# Editing a nanobody against a Dyadobacter DUF968 protein

The target was a DUF968 domain-containing protein from Dyadobacter, possibly just one domain of it.

Target sequence: MPRIKPKRITDAGFLHFLRSLPCLCSGRMGQVTAHHLLDTGLRGMGLKSPDRYAIPLDWKIHDALHRAGDETMFLAGYGITDAMDIADQFYECYLNNDHETPYDYIMRRFL

Its site combined helices, strands and loops, presenting arginines and histidines alongside an exposed tryptophan. The binder was a nanobody, numbered sequentially here rather than by an antibody scheme.

Starting binder: QVQLQESGGGLVQAGGSLRLSCAASGNTDSINIMGWYRQAPGKEREFVAGIQEGSTYYADSVKGRFTISRDNAKNTVYLQMNSLKPEDTAVYYCAAETYYGGFRYWGQGTQVTVSS

Co-folded model of the target and the binder:
Amino acid sequence: MPRIKPKRITDAGFLHFLRSLPCLCSGRMGQVTAHHLLDTGLRGMGLKSPDRYAIPLDWKIHDALHRAGDETMFLAGYGITDAMDIADQFYECYLNNDHETPYDYIMRRFL
Amino acid sequence: QVQLQESGGGLVQAGGSLRLSCAASGNTDSINIMGWYRQAPGKEREFVAGIQEGSTYYADSVKGRFTISRDNAKNTVYLQMNSLKPEDTAVYYCAAETYYGGFRYWGQGTQVTVSS
């Protein structure tokens, strides 16, 4: 029997929540995308990146990341070496209706 | 694979309006973000406008004059350009980004020329 490949796991509510946060890299509000992480390891297994593995990046940062072509190195330049863990923690906060902890986490980077 | 086809470019007087369209075909379910870029002679390609699930994004130079919109039923994105200036003269490219693979697909471009 042929196997049916699993569909991408989606959560539009989480993506909407991310777009309401400051940019993780710049701290700017507004024009924030929900940037799906490229270096998740799931791509190497032929799987689409689930919505939970996304971070809030404003458009300027998002576009600069695409031009740089190396997500891991680009984020490391902003002091972000644990993007998957950040996405996991933000998703957990979202599921618990804790919108303040992700906001505070980002803003502490830019006081 | 995603294919993009722009249309609607042309010659227009300063202060005029023009509407660009970009029809997407192929694996359109994989498209996360669509947008418009432009390239004037001797300059680098620059961002103009983008759209993700109804959220819109604009370069500062076009805010208040340009409007991006998307018709999901037609897999088409539009750029309404009002109050056009000679500085808006460029080749306008449609772009699409997918949920994975890190690829940005490009259309062939459409020329917009704004005469003074």

All structures and binding changes came from a computational model assessing predicted interfaces, not from measurement. Each trial edited the best binder so far, called the template, and was compared with it.

## The target's histidines and tryptophan

The first trial was p.Tyr58Phe + p.Glu97Asp. In CDR2, Tyr58 hydrogen-bonded through its backbone to target Gln31; in CDR3, Glu97 hydrogen-bonded to target His62 and His66. The variant came out behind in the prediction, with no reliable placement. Phenylalanine keeps the same backbone, so aspartate's shorter reach was the likelier cause, though neither edit was tested alone.

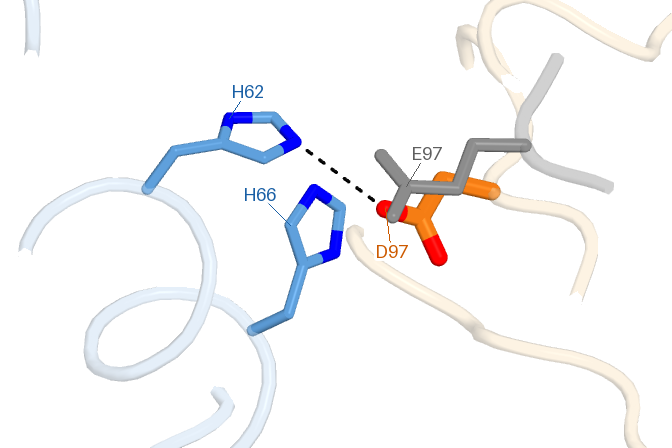
The p.Glu97Asp edit by target His62 and His66, with the old side chain gray, the new one orange and target residues blue. Throughout, dashed lines are the polar contacts of just the one model drawn; the description keeps to bonds found in a majority of the models.

In CDR1, p.Asn32Asp replaced an amide that only grazed target His36. It was predicted to boost binding and entered the template. Asp32 hydrogen-bonded to that histidine, probably because a carboxylate is a stronger acceptor of nearly the same size.

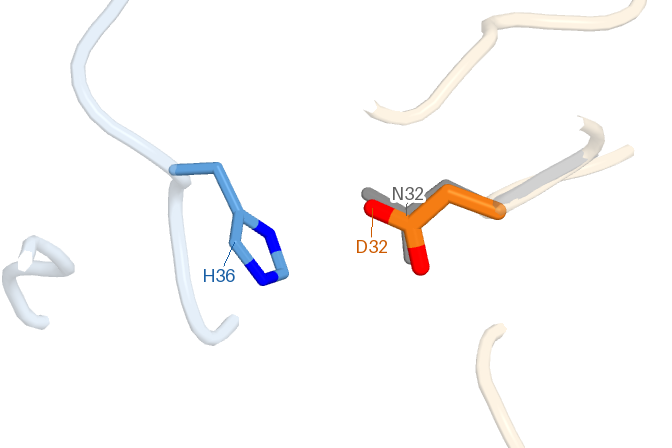
The p.Asn32Asp edit beside target His36.

Next came p.Ile33His + p.Tyr100His. Ile33 in CDR1 had rested on target Trp59, and Tyr100 in CDR3 on target Lys48. The modelled interaction got stronger, and both edits were kept. His33 packed against target Thr33, Trp59 and His62 and hydrogen-bonded to the threonine, as did binder Gln52. His100 merely brushed target Arg43. A ring able both to pack and to bond plausibly suited position 33, but the credit belonged to the pair.

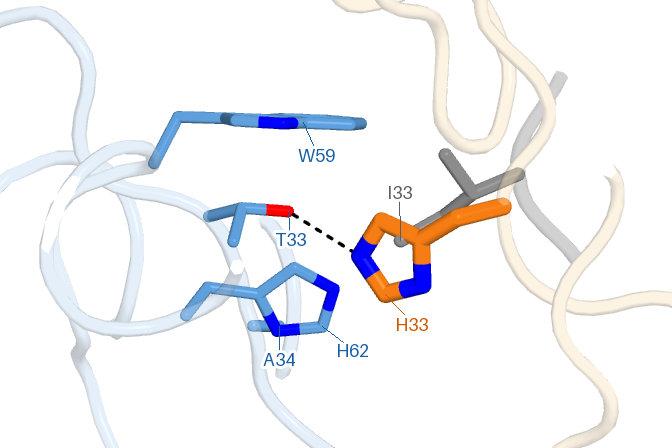
The p.Ile33His edit with target Thr33, Ala34, Trp59 and His62.

## The strand and its neighbours

The edit p.Tyr57Ile removed a CDR2 ring that lay across target Gln31, Val32, Thr33 and Trp59, hydrogen-bonding to Thr33 and the Val32 backbone. It underperformed in silico. Isoleucine kept most packing partners but lost Thr33 and both bonds, suggesting that hydrophobic contact alone was insufficient.

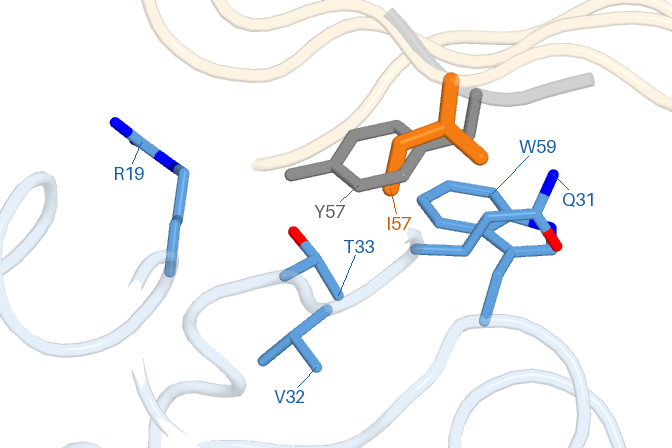
The p.Tyr57Ile edit with target Arg19, Gln31, Val32, Thr33 and Trp59.

Also in CDR2, p.Gln52Leu replaced an amide that hydrogen-bonded to target Arg19, Thr33 and the Ala34 backbone. Predicted binding diminished sharply, and the complex could not be modelled with confidence. Leucine is similar in size but probably left those polar groups unsatisfied.

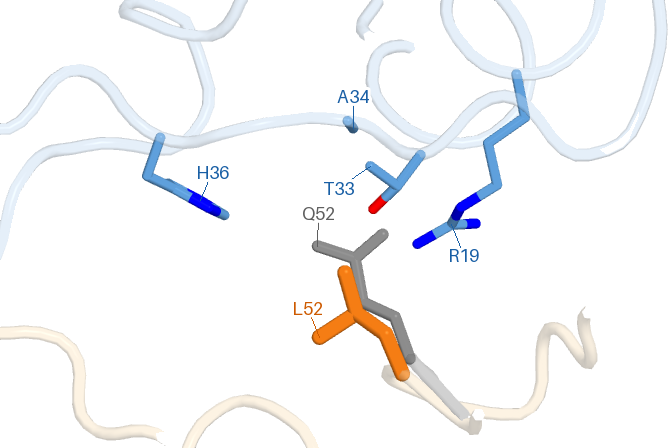
The p.Gln52Leu edit with target Arg19, Thr33, Ala34 and His36.

The pair p.His33Ile + p.Glu53Gly removed the histidine bonded to target Thr33 and a CDR2 glutamate salt-bridged to target Arg19. The prediction came out about level, so the template stayed. Ile33 packed on target Trp59 and His62, Gly53 scarcely reached Arg19, and binder Gly102 gained a backbone bond to target His66. That bond, or relief of repulsion between Glu53 and target Asp51, may have offset the losses.

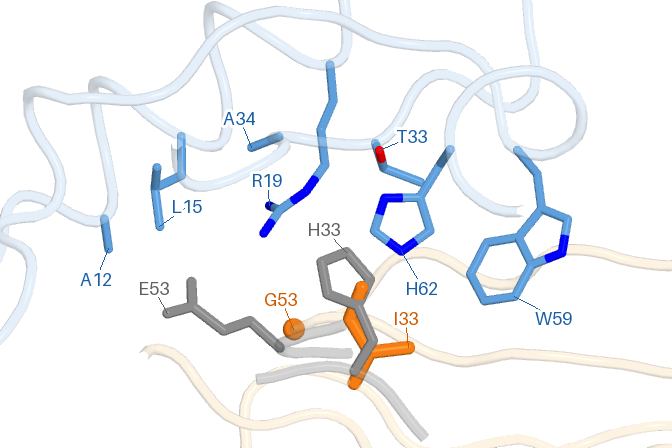
The p.His33Ile + p.Glu53Gly edits with target Ala12, Leu15, Arg19, Thr33, Ala34, Trp59 and His62.

In p.Asn27Asp + p.Gln52Trp, a CDR1 residue without steady contacts changed along with the glutamine linking target Arg19, Thr33 and Ala34. The variant fell far behind in the prediction and had no dependable binding arrangement. Tryptophan's bulk and inability to reproduce the amide's bonds were the likelier explanation.

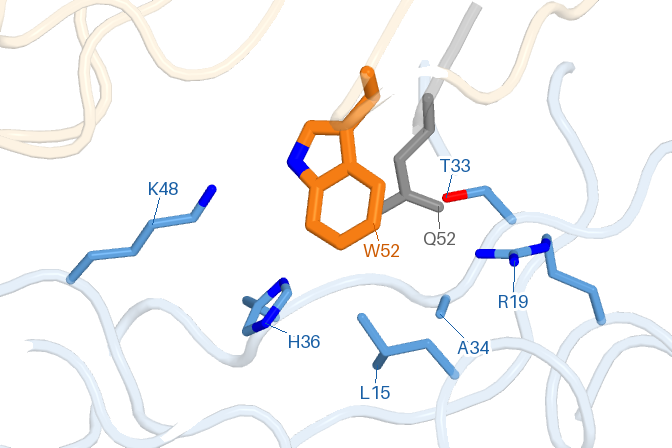
The p.Gln52Trp edit with target Leu15, Arg19, Thr33, Ala34, His36 and Lys48.

The CDR2 edits p.Gly50Phe + p.Ile51Thr changed residues that only skimmed target Trp59. The modelled interaction got weaker. Phe50 packed on the tryptophan, Thr51 made no lasting contact, and binder His33 lost its packing on target His62. The new ring may have crowded its neighbour, or threonine may have supported the loop less well.

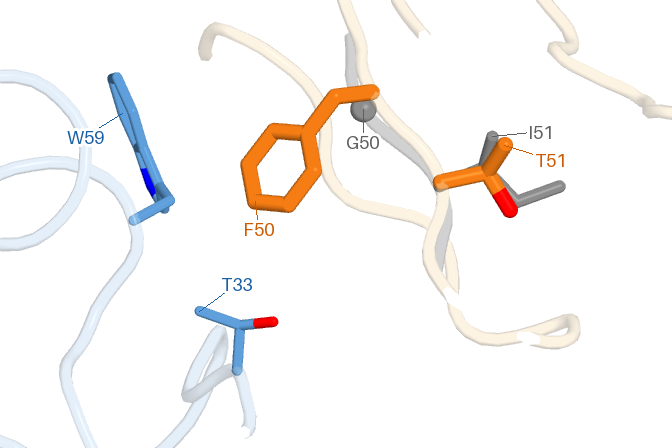
The p.Gly50Phe + p.Ile51Thr edits with target Thr33 and Trp59.

With p.Gln52Tyr, the amide bonded to target Arg19, Thr33 and Ala34 gave way to a phenol. This underperformed badly in silico, leaving the binder's position uncertain. As with leucine and tryptophan, the replacement apparently could not match glutamine's combination of shape, donor and acceptor.

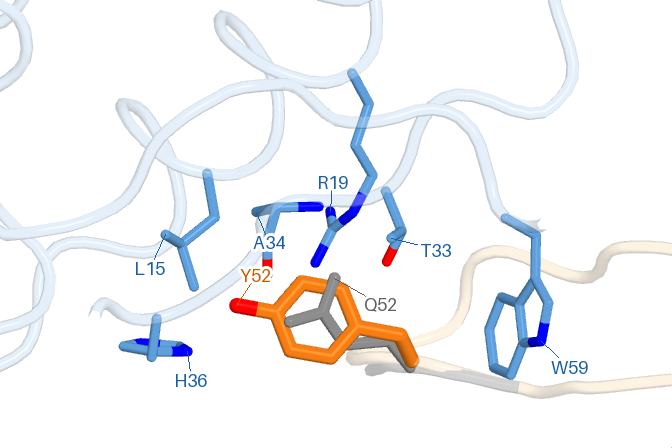
The p.Gln52Tyr variant laid onto the earlier design's pose, with target Leu15, Arg19, Thr33, Ala34, His36 and Trp59.

## The charged rim and the helix facing CDR3

The edit p.Asn27Glu altered a CDR1 position with no regular target partner. Predicted binding was essentially unchanged, and the edit was not kept. Glu27 found no steady partner either, so its charge probably had little to act on.

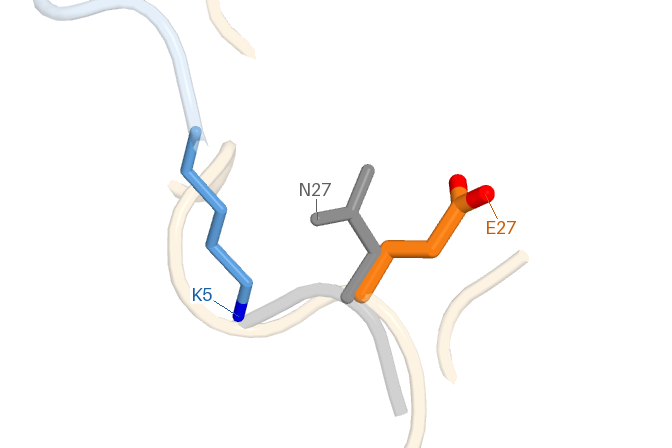
The p.Asn27Glu edit with target Lys5.

Then came p.Ser55Asp + p.Tyr99Gln. Ser55 in CDR2 had leaned on target Arg19, while Tyr99 in CDR3 packed on target Arg8 and His36 and hydrogen-bonded to Arg8. The pair was predicted to diminish binding greatly. Asp55 bonded to target His16 and salt-bridged to Arg19, but binder Glu53 lost its own bridge there, and Gln99 retained only His36. One salt bridge had seemingly been traded for another while the contact with target Arg8 disappeared.

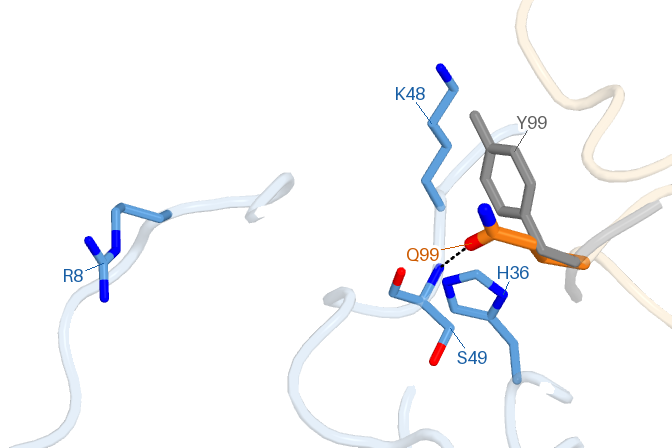
The p.Tyr99Gln edit with target Arg8, His36, Lys48 and Ser49.

The CDR3 pair p.Glu97Asn + p.Arg104Tyr removed the glutamate bonded to target His62 and His66, and an arginine that salt-bridged to target Asp63 and packed on His66. The modelled interaction became much weaker, with no trustworthy pose. Losing both charges probably loosened the hold on this helix.

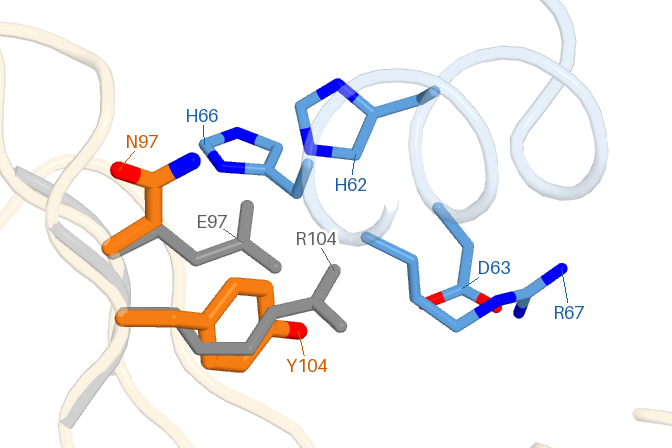
The p.Glu97Asn + p.Arg104Tyr variant laid onto the earlier design's pose, with target His62, Asp63, His66 and Arg67.

In p.Ser30Asp + p.Ser55Ile, the first serine, in CDR1, had no steady contact, and the second touched target Arg19. The variant outperformed the template in silico and replaced it. Asp30 salt-bridged to target Lys48, on which binder His100 now packed, and Ile55 lay against Arg19. The new charge pair and a larger nonpolar surface beside the arginine could each have helped, despite framework Tyr37 losing its bond to target Asp63.

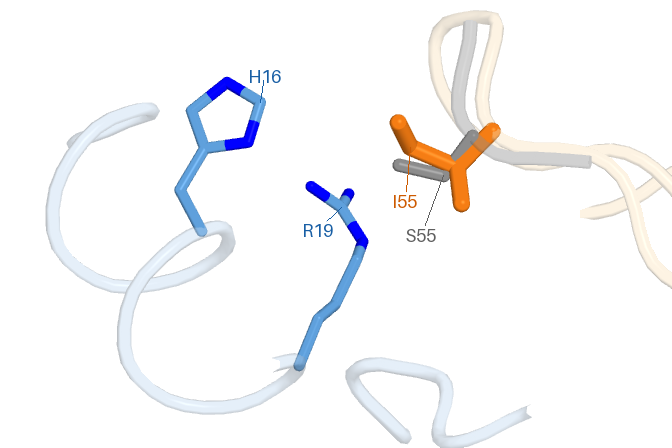
The p.Ser55Ile edit with target His16 and Arg19.

## CDR1 and CDR3 around the histidines

The edits p.Asp32His + p.His33Gln replaced neighbours that hydrogen-bonded to target His36 and Thr33, respectively; His33 also packed on target Trp59 and His62. The variant came out far behind in the prediction and could not be placed confidently. Losing the carboxylate, the adjacent ring or both could have been responsible.

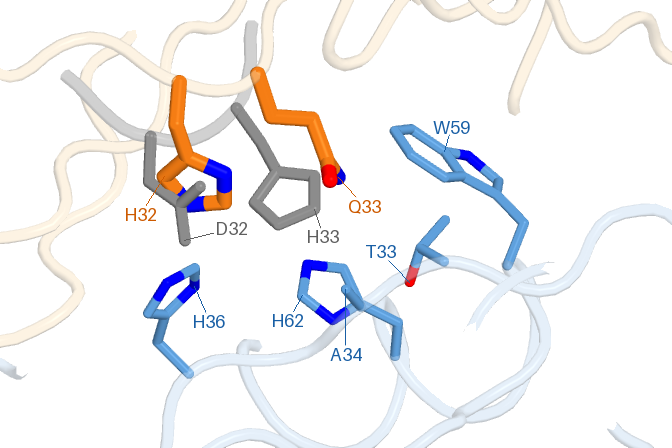
The p.Asp32His + p.His33Gln edits with target Thr33, Ala34, His36, Trp59 and His62.

The reversions p.Asp30Ser + p.His33Ile took away the partners of target Lys48 and Thr33. Predicted binding dropped steeply. Ser30 had no stable contact, Ile33 touched only target Trp59, and binder Gln52 lost its bond to Thr33. The salt bridge and the polar network may both have mattered.

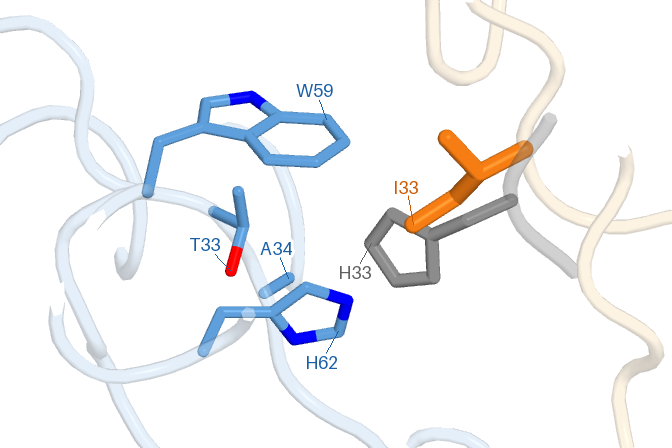
The p.His33Ile edit with target Thr33, Ala34, Trp59 and His62.

With p.Glu97Gly + p.Arg104Thr, small residues replaced those gripping target His62, Asp63 and His66. The pair underperformed severely in silico, and no convincing complex emerged. Both replacements presumably lacked the reach and charge this helix favored.

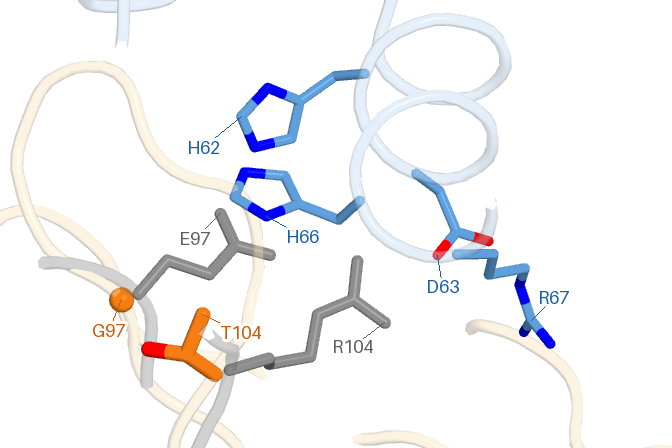
The p.Glu97Gly + p.Arg104Thr variant laid onto the earlier design's pose, with target His62, Asp63, His66 and Arg67.

On its own, p.Asp32His removed the carboxylate that bonded to and packed on target His36. The modelled interaction got far weaker, without a settled orientation. This edit was therefore enough to account for its earlier pairing's decline. Since asparagine had been tolerated, histidine's bulk probably mattered as well as the missing charge.

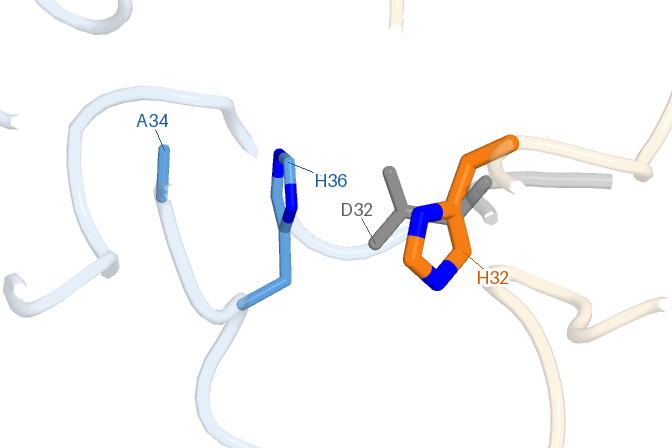
The p.Asp32His edit with target Ala34 and His36.

The pair p.His33Ile + p.Thr98Ile changed the histidine contacting target Thr33, Trp59 and His62, and a CDR3 threonine that just reached target Leu38. It was predicted to diminish binding substantially. Ile33 kept only Trp59, Ile98 had no persistent contact, and binder Gln52 and Tyr57 both lost their bonds to Thr33. His33 thus appeared to organize its neighbours, although it was never changed alone and its removal alongside p.Glu53Gly had made little difference.

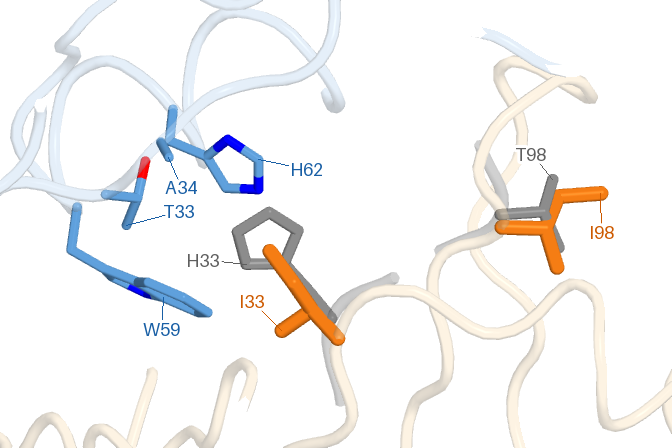
The p.His33Ile + p.Thr98Ile edits with target Thr33, Ala34, Trp59 and His62.

## The interface as a whole

The best design carried p.Ser30Asp + p.Asn32Asp + p.Ile33His + p.Ser55Ile + p.Tyr100His. It came out far ahead of the start in the prediction, with moderate confidence in its interface.

Final binder: QVQLQESGGGLVQAGGSLRLSCAASGNTDDIDHMGWYRQAPGKEREFVAGIQEGITYYADSVKGRFTISRDNAKNTVYLQMNSLKPEDTAVYYCAAETYHGGFRYWGQGTQVTVSS

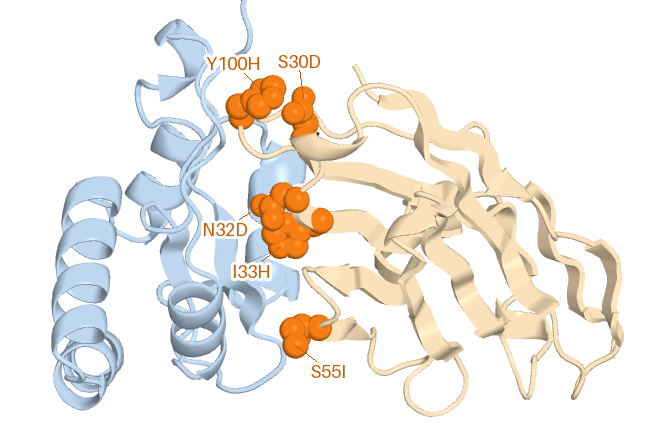
The final complex, with the target pale blue, the binder pale orange and side chains differing from the start as orange spheres.

The predictions favored polar side chains of well-matched shape. The clearest cases were the binder's Gln52 amide among target Arg19, Thr33 and Ala34, its compact Asp32 against target His36, and its Tyr57 ring and hydroxyl along the target strand.

Paired edits gave less certain support to binder His33 between target Thr33 and Trp59, Glu97 and Arg104 as long charged partners for the target's His62–His66 stretch, and aromatic Tyr99 against target Arg8. At the rim, they favored acidic Asp30 facing target Lys48 together with nonpolar Ile55 beside target Arg19.

The predictions argued against hydrophobic or aromatic replacements at binder position 52, histidine at 32, isoleucine at 57, and shortening 97 or neutralizing it together with 104. Added charge at position 27, where it had no steady partner, brought no predicted benefit.